Interviewer: The target is a thioesterase from Prosthecochloris, possibly just one domain of it. The site spans helices, strands and their connecting loops, and the binder is an antibody Fv.

Target: MSSVADIPINKHLGITYREGTQSLHLPDDCRIRNYFGGVSFCAQFTLAEAASAQYLFDRLGMDLETDIPTLRNAVTKFHKPTEGESVAKLISLEHLFGEFQRILDDRRKIVTTAHVVVVSEAGVKALEAEFTWLVLRKENL

Starting binder: VH: QVKLVESGGGVVQPGRSLRLSCEASGFTFRSGLMHWVRQAPGKGLEWVAVIRLPRGKKYYADSVKGRFTISRDNSKNTVFMQMDSLRAEDTAVYYCHRVDYDGGKLFDYWGQGTLVTVSS VL: DIQMTQSPSTLSASVGDRVTITCRASQSVFKGLAWYQQKAGKAPKLLIYKASILESGVPSRFSGSGSETDFTLTISSLQPDDVATYYCQQQFSPSGTFGQGTKVEIK

Here is the predicted structure of the unmutated complex.
Amino acid sequence: MSSVADIPINKHLGITYREGTQSLHLPDDCRIRNYFGGVSFCAQFTLAEAASAQYLFDRLGMDLETDIPTLRNAVTKFHKPTEGESVAKLISLEHLFGEFQRILDDRRKIVTTAHVVVVSEAGVKALEAEFTWLVLRKENL
Amino acid sequence: QVKLVESGGGVVQPGRSLRLSCEASGFTFRSGLMHWVRQAPGKGLEWVAVIRLPRGKKYYADSVKGRFTISRDNSKNTVFMQMDSLRAEDTAVYYCHRVDYDGGKLFDYWGQGTLVTVSS
Amino acid sequence: DIQMTQSPSTLSASVGDRVTITCRASQSVFKGLAWYQQKAGKAPKLLIYKASILESGVPSRFSGSGSETDFTLTISSLQPDDVATYYCQQQFSPSGTFGQGTKVEIK
Repeated sequence: MSSVADIPINKHLGITYREGTQSLHLPDDCRIRNYFGGVSFCAQFTLAEAASAQYLFDRLGMDLETDIPTLRNAVTKFHKPTEGESVAKLISLEHLFGEFQRILDDRRKIVTTAHVVVVSEAGVKALEAEFTWLVLRKENL
Repeated sequence: QVKLVESGGGVVQPGRSLRLSCEASGFTFRSGLMHWVRQAPGKGLEWVAVIRLPRGKKYYADSVKGRFTISRDNSKNTVFMQMDSLRAEDTAVYYCHRVDYDGGKLFDYWGQGTLVTVSS
Repeated sequence: DIQMTQSPSTLSASVGDRVTITCRASQSVFKGLAWYQQKAGKAPKLLIYKASILESGVPSRFSGSGSETDFTLTISSLQPDDVATYYCQQQFSPSGTFGQGTKVEIK
């Protein structure tokens, strides 16, 4: 698995990962539209959650061979309905790579928050979310 | 108190290999990061590789991926870099660089460097 | 890899001048930026980390500011001991890439 886009639910929604920008994208597909013709907030929330996890891998060095991530909390604000492709962008991460790795090494667990935004191609903010992850170091490591 | 000492540098022909060592003392080899950073003569600093001192992932600069391998031996408090298929552009002073965030404070140490010269 | 671009490449100023060096990241590194000083023939020395936190023993004339993609190192009153090459490094992600360096000289 090269990215969270390979996870079955994310693949089902058509979420793709672009290595050049390290970003996740959600196409505007009729199957994910709400009954008013806009992109469903549920699909965009799924994009945001996927992106928060991807940033743990890309920026913090989380590794499924050694680490177990568990989502503990999400706080979401929904803004405007949007159309067209959606992209998730990172607003902030609570920890630097070295901090994350040191805490995980020492305490074998860390709680960390990623703040993400989902925007349309036109730059309209669809939603903003903070995802709080618990990451555990596997027992026999 | 903390001391990093690089060794293994020398003069080699292109296509050959060298193994660098960085021996550490004055801290527990259980946590934090060890980097290799190089500096070509008269040039700037270039990050090369990093390893987590516990068991963990290794990362490499694109310019050395597939040719260089970082590793460690915790019983000897030593980090290594195996450098294969060396090229003239790999000529540099190689530093080991410890980066350790503890309680929000950065502990940052450098070795003295070891010279690698790749020439015909 | 995240690319770090420093400017200027070389800076010449008089003792007592205010000196400013900038560093731009190709993508956001938030506050994960460190500044190093390197004197000829020596290993680099940490000045500032997390964009603005001054390392112990570093003179208070050094300061850092910025976040995300744009960062500044400032020397409020340049001293002869500050003649060196200065590097930014991003420490946000695993690849700890450096800027190209800024050589500071005295006129």

Designer: All structures and outcomes here are computed predictions, not measurements. Numbering is sequential along each chain. Binder residues are marked heavy or light, and the rest are the target's. Each design modifies the incumbent, the best so far.

Interviewer: Do heavy Y59H and heavy D102Y together hurt or help binding?

Designer: Neither, by prediction, so the start stays. Heavy Tyr59 rests against target Phe97, and heavy Asp102 forms a salt bridge with target Arg102. Neither replacement keeps a steady contact. Heavy Ser31 gains a hydrogen bond to Asp106 and heavy Tyr101 reaches Arg102, which may compensate.

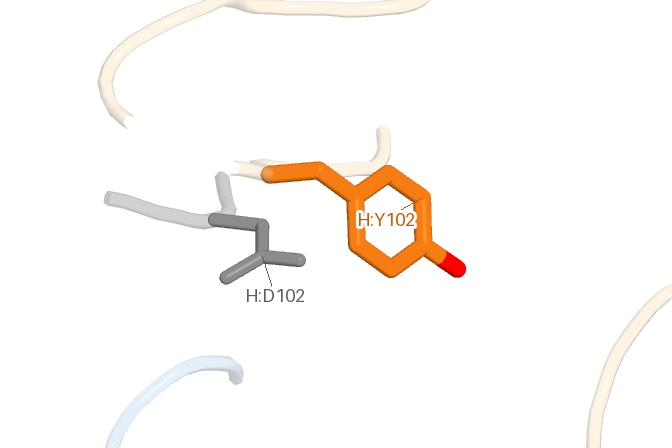
Heavy D102Y, with the old binder laid onto the new pose, shows the old side chain gray and the new orange, with no target residue (blue elsewhere) near enough to draw. In every panel, a dashed line is a polar contact in that particular model; the discussion ignores those that don't recur across predictions.

Interviewer: Is light Q91V tolerated without loss of affinity?

Designer: Yes, predicted affinity is about unchanged, and the incumbent stays. Light Gln91, in CDR-L3, only grazes Leu96 and Phe97, so there may be little to lose. The variant's placement is uncertain, however.

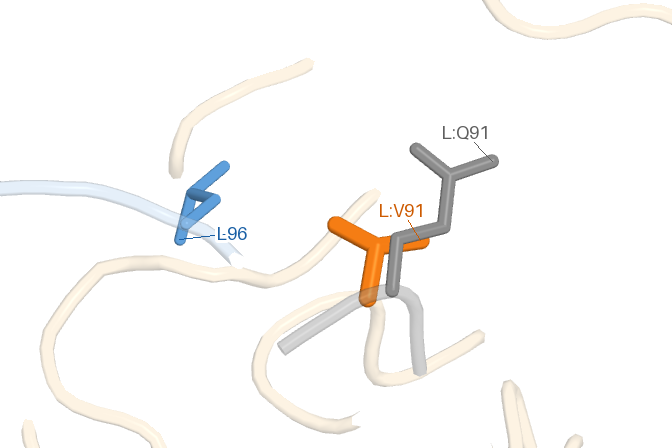
Light Q91V is shown beside target Leu96.

Interviewer: Is light K50Y with light P94V an upgrade?

Designer: No, it's a predicted downgrade. Light Lys50 lies against Leu96 and pairs with Glu99, while light Pro94 meets Arg59 and Phe97. Losing the charge or the rigid proline ring could matter, but the swaps come together and yield no reliable structure.

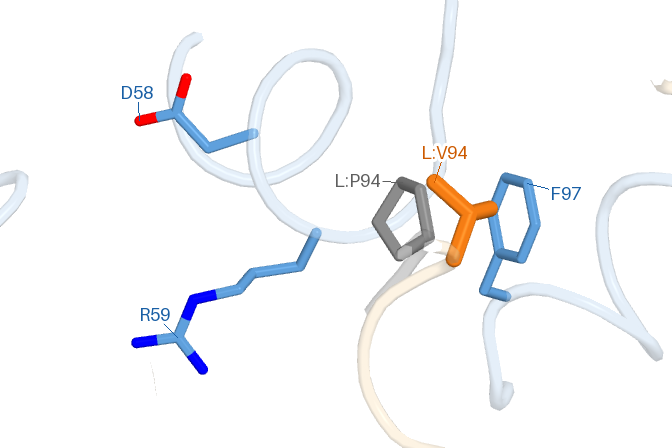
Light P94V is laid onto the earlier pose beside target Asp58, Arg59 and Phe97.

Interviewer: Claim: heavy R52K with light S28I makes a better binder. Agree or disagree?

Designer: Agree, it is predicted to bind better and becomes the incumbent. In CDR-H2, heavy Lys52 keeps arginine's salt bridge to Asp105 and its contact with Gln101, though not the hydrogen bond. It remains near the positive Arg137, where a smaller charged group may fit more easily. Light Ile28 only brushes Arg59 and Leu90. This pair alone can't assign credit.

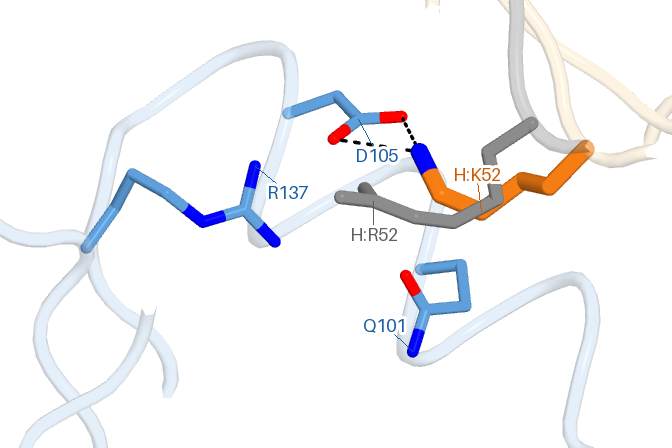
Heavy R52K is shown with target Gln101, Asp105 and Arg137.

Interviewer: Would the reversal, light I28S, be a gain or a loss?

Designer: A predicted gain, and it is carried forward. The restored serine only skims Ile91, so contacts explain little. But the new incumbent differs from the start solely by heavy R52K, which isolates that swap as the helpful one.

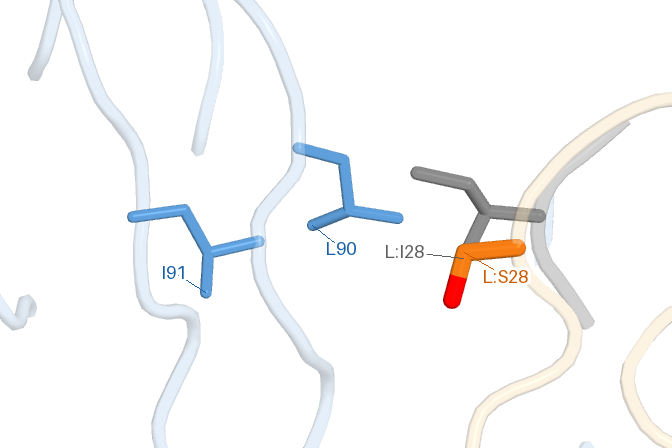
Light I28S is shown with target Leu90 and Ile91.

Interviewer: Does heavy P54E hurt or help?

Designer: It hurts predicted binding. Heavy Pro54 hardly reaches Asp105. Glutamate forms salt bridges with Arg108 and Arg137, but also presses its negative charge against Asp105. That repulsion, or losing proline's restraint on the loop, may outweigh the new bridges.

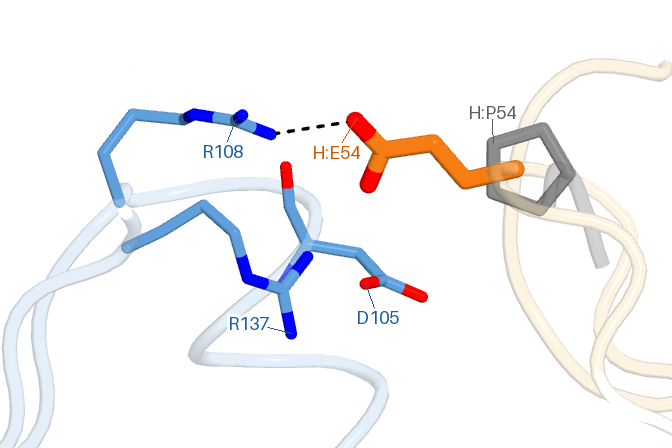
Heavy P54E is shown with target Asp105, Arg108 and Arg137.

Interviewer: Is heavy P54E tolerated when paired with heavy K57R?

Designer: Yes, computed affinity roughly matches the incumbent's, so neither swap is kept. Heavy Glu54 still crowds Asp105, now without its salt bridges. Heavy Arg57 retains lysine's hydrogen bond to the Gly61 backbone and turns a simple contact with Asp63 into a salt bridge, plausibly offsetting the glutamate's cost.

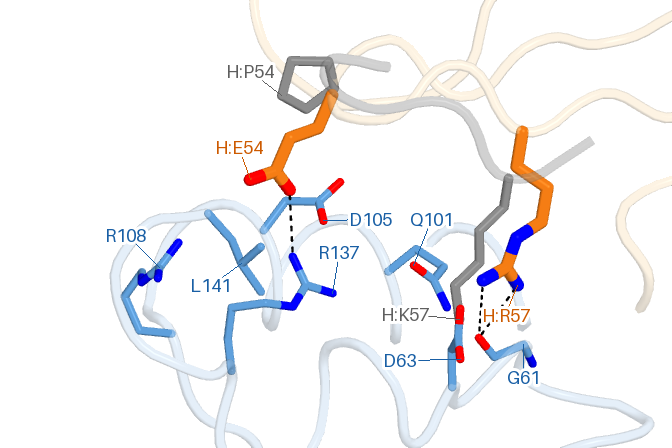
Heavy K57R and P54E are shown with target residues including Gly61, Asp63, Asp105 and Arg137.

Interviewer: Is heavy R55Y an upgrade?

Designer: No, it's modelled as a sideways move and isn't kept. Heavy Arg55 just reaches Leu141, and tyrosine finds no lasting partner. The position seems peripheral.

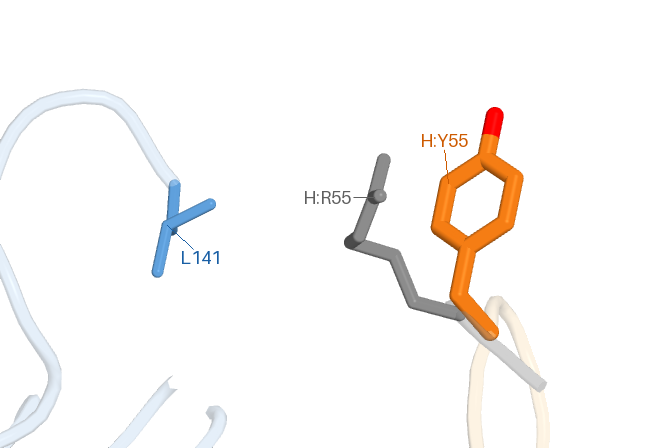
Heavy R55Y is shown with target Leu141.

Interviewer: Claim: heavy D100V with light F30Y beats the incumbent. Agree or disagree?

Designer: Disagree; it is predicted to bind far worse. Heavy Asp100, in CDR-H3, makes a salt bridge to Arg102 that valine cannot. Light Phe30 sits against Ser92 on a target strand, where tyrosine would need room for an extra hydroxyl. Either could be costly, but no dependable pose emerges to separate them.

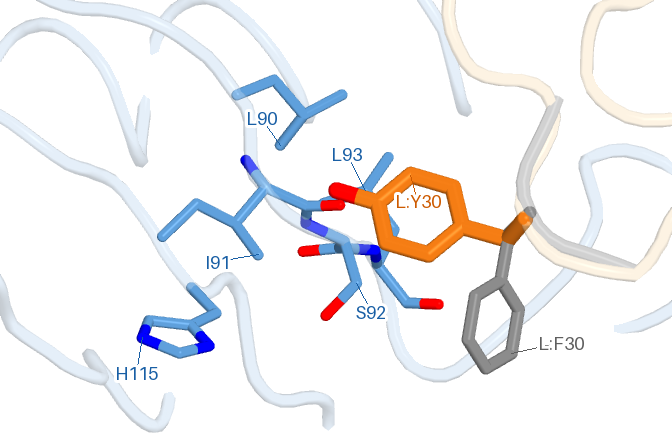
Light F30Y is laid onto the earlier pose beside target Leu90, Ile91, Ser92, Leu93 and His115.

Interviewer: Would heavy K52S be a gain or a loss?

Designer: A predicted loss. Heavy Lys52 reaches Gln101 and Asp105 on a target helix, while the short, neutral serine holds neither. New contacts from heavy Arg55 and heavy Lys57 apparently don't make up the difference.

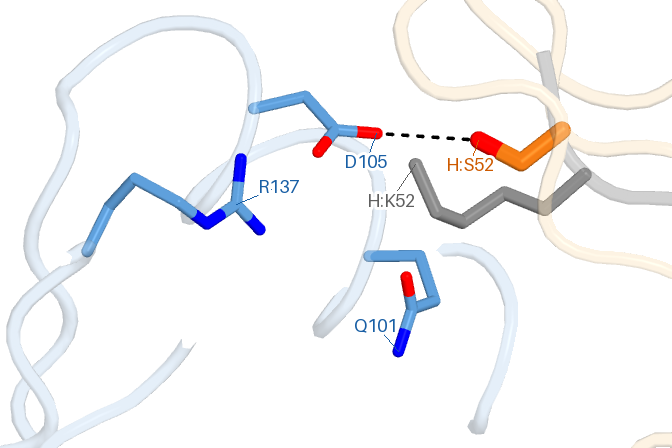
Heavy K52S is shown with target Gln101, Asp105 and Arg137.

Interviewer: Does heavy K52Q hurt or help?

Designer: It hurts, by prediction. Glutamine is long enough to hydrogen-bond with both Gln101 and Asp105, but the salt bridge is gone. Taken with serine and arginine, that suggests the position needs positive charge as well as reach, with lysine the better shape.

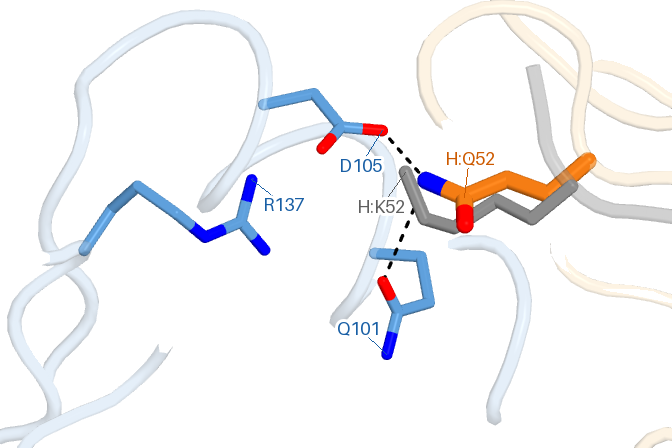
Heavy K52Q is shown with target Gln101, Asp105 and Arg137.

Interviewer: Is heavy Y101T tolerated?

Designer: No, predicted affinity falls sharply. Heavy Tyr101 spreads across Leu96, Gly98 and Glu99, where a target loop enters the helix. Glycine leaves room for a broad ring, and threonine is probably too small to cover that surface. This is inference, since the variant can't be placed with confidence.

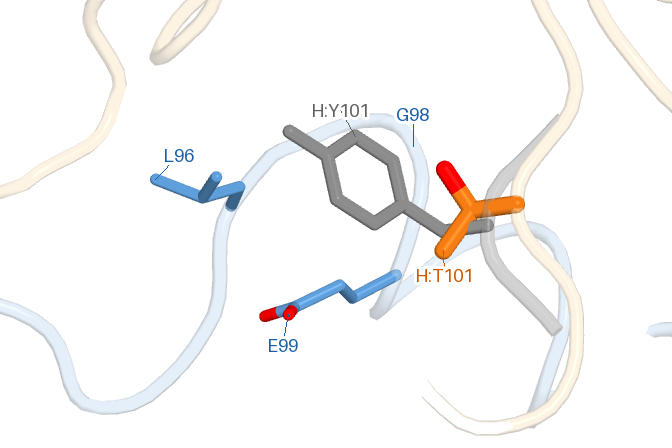
Heavy Y101T is shown with target Leu96, Gly98 and Glu99.

Interviewer: Is light P94K an upgrade?

Designer: No, it's a computed downgrade. Light Pro94 touches both Arg59 and Phe97, whereas lysine keeps only Phe97, and light Phe92 also loses Leu90. A positive side chain may be unwelcome beside Arg59, or proline may hold CDR-L3 in shape. The latter would also fit the earlier design containing valine here.

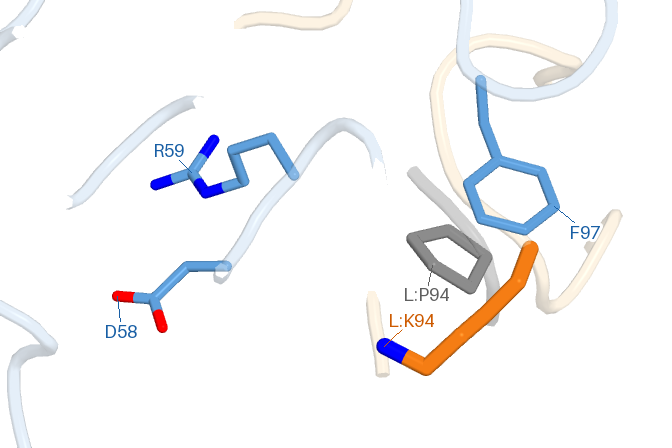
Light P94K is shown with target Asp58, Arg59 and Phe97.

Interviewer: Claim: heavy Y101R with light F92Y binds better than the incumbent. Agree or disagree?

Designer: Disagree; expected binding is far worse, with no trustworthy pose. Arginine replaces the heavy Tyr101 ring with a flexible, charged chain. Light Phe92 nestles among Arg59, Leu90, Leu93 and Leu96, a largely oily patch that may not suit a hydroxyl. The threonine result makes losing heavy Tyr101 a suspect, but neither swap is isolated.

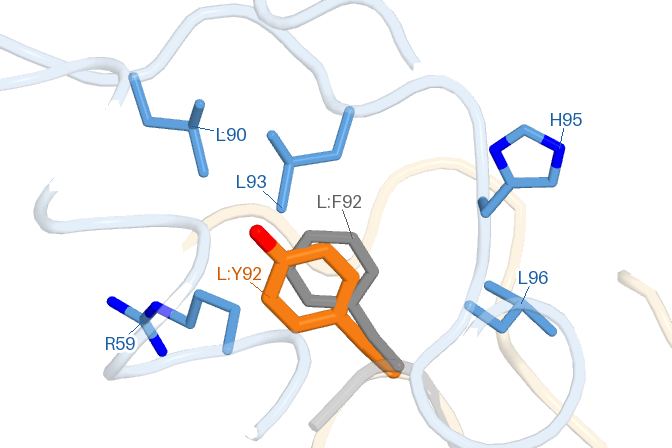
Light F92Y is laid onto the earlier pose beside target Arg59, Leu90, Leu93, His95 and Leu96.

Interviewer: Would light F30S be a gain or a loss?

Designer: A large predicted gain, making it the incumbent. Serine keeps phenylalanine's contact with Ser92 and adds a hydrogen bond to the Leu93 backbone. Light Ser28 now bonds to the Ile91 backbone, and heavy Lys57 forms a salt bridge with Asp63. Removing the bulky ring probably lets CDR-L1 settle against the strand's polar backbone.

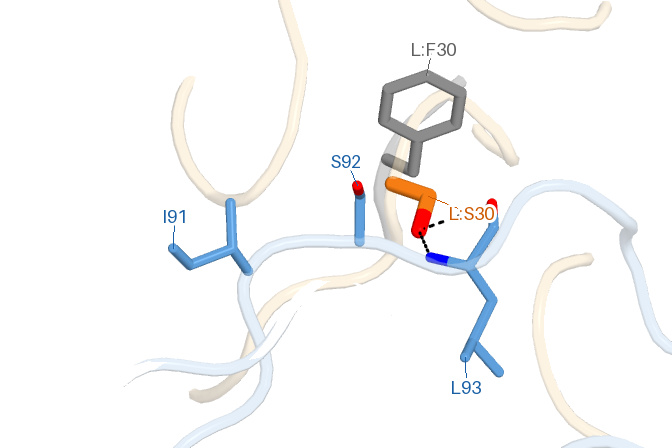
Light F30S is shown with target Ile91, Ser92 and Leu93.

Interviewer: Which design is best overall?

Designer: The one carrying heavy R52K and light F30S. It is predicted to bind far better than the start, with a confidently modelled interface.

Its sequence: VH: QVKLVESGGGVVQPGRSLRLSCEASGFTFRSGLMHWVRQAPGKGLEWVAVIKLPRGKKYYADSVKGRFTISRDNSKNTVFMQMDSLRAEDTAVYYCHRVDYDGGKLFDYWGQGTLVTVSS VL: DIQMTQSPSTLSASVGDRVTITCRASQSVSKGLAWYQQKAGKAPKLLIYKASILESGVPSRFSGSGSETDFTLTISSLQPDDVATYYCQQQFSPSGTFGQGTKVEIK

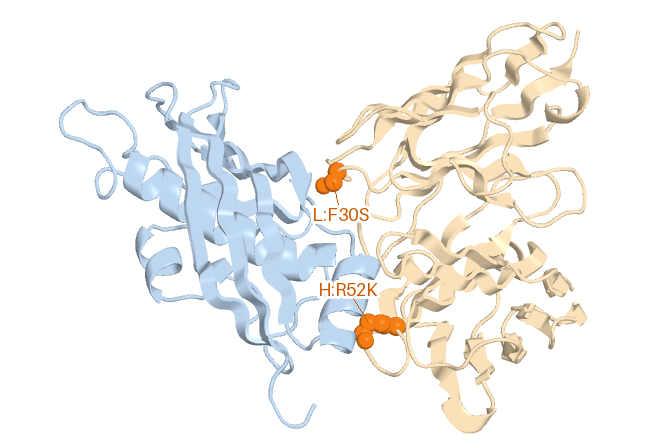
The whole final complex shows the target pale blue, the binder pale orange, and heavy R52K and light F30S as orange spheres.

Interviewer: What does this target want from a binder?

Designer: The predictions favor matched charges around a hydrophobic centre. Heavy Lys52 pairs with Asp105, heavy Lys57 with Asp63, light Lys50 with Glu99, and heavy Asp100 with Arg102, though only the first is tested by single swaps. In the centre, they favor an aromatic ring at heavy Tyr101 and proline at light Pro94, with light Phe92 against the leucines and heavy Leu33 against Phe97. Along the strand, they favor small hydrogen-bonding side chains, light Ser28 and light Ser30.

They disfavor bulk at those serines, a neutral replacement for heavy Lys52, glutamate alone at heavy Pro54, lysine at light Pro94, and losing the heavy Tyr101 ring.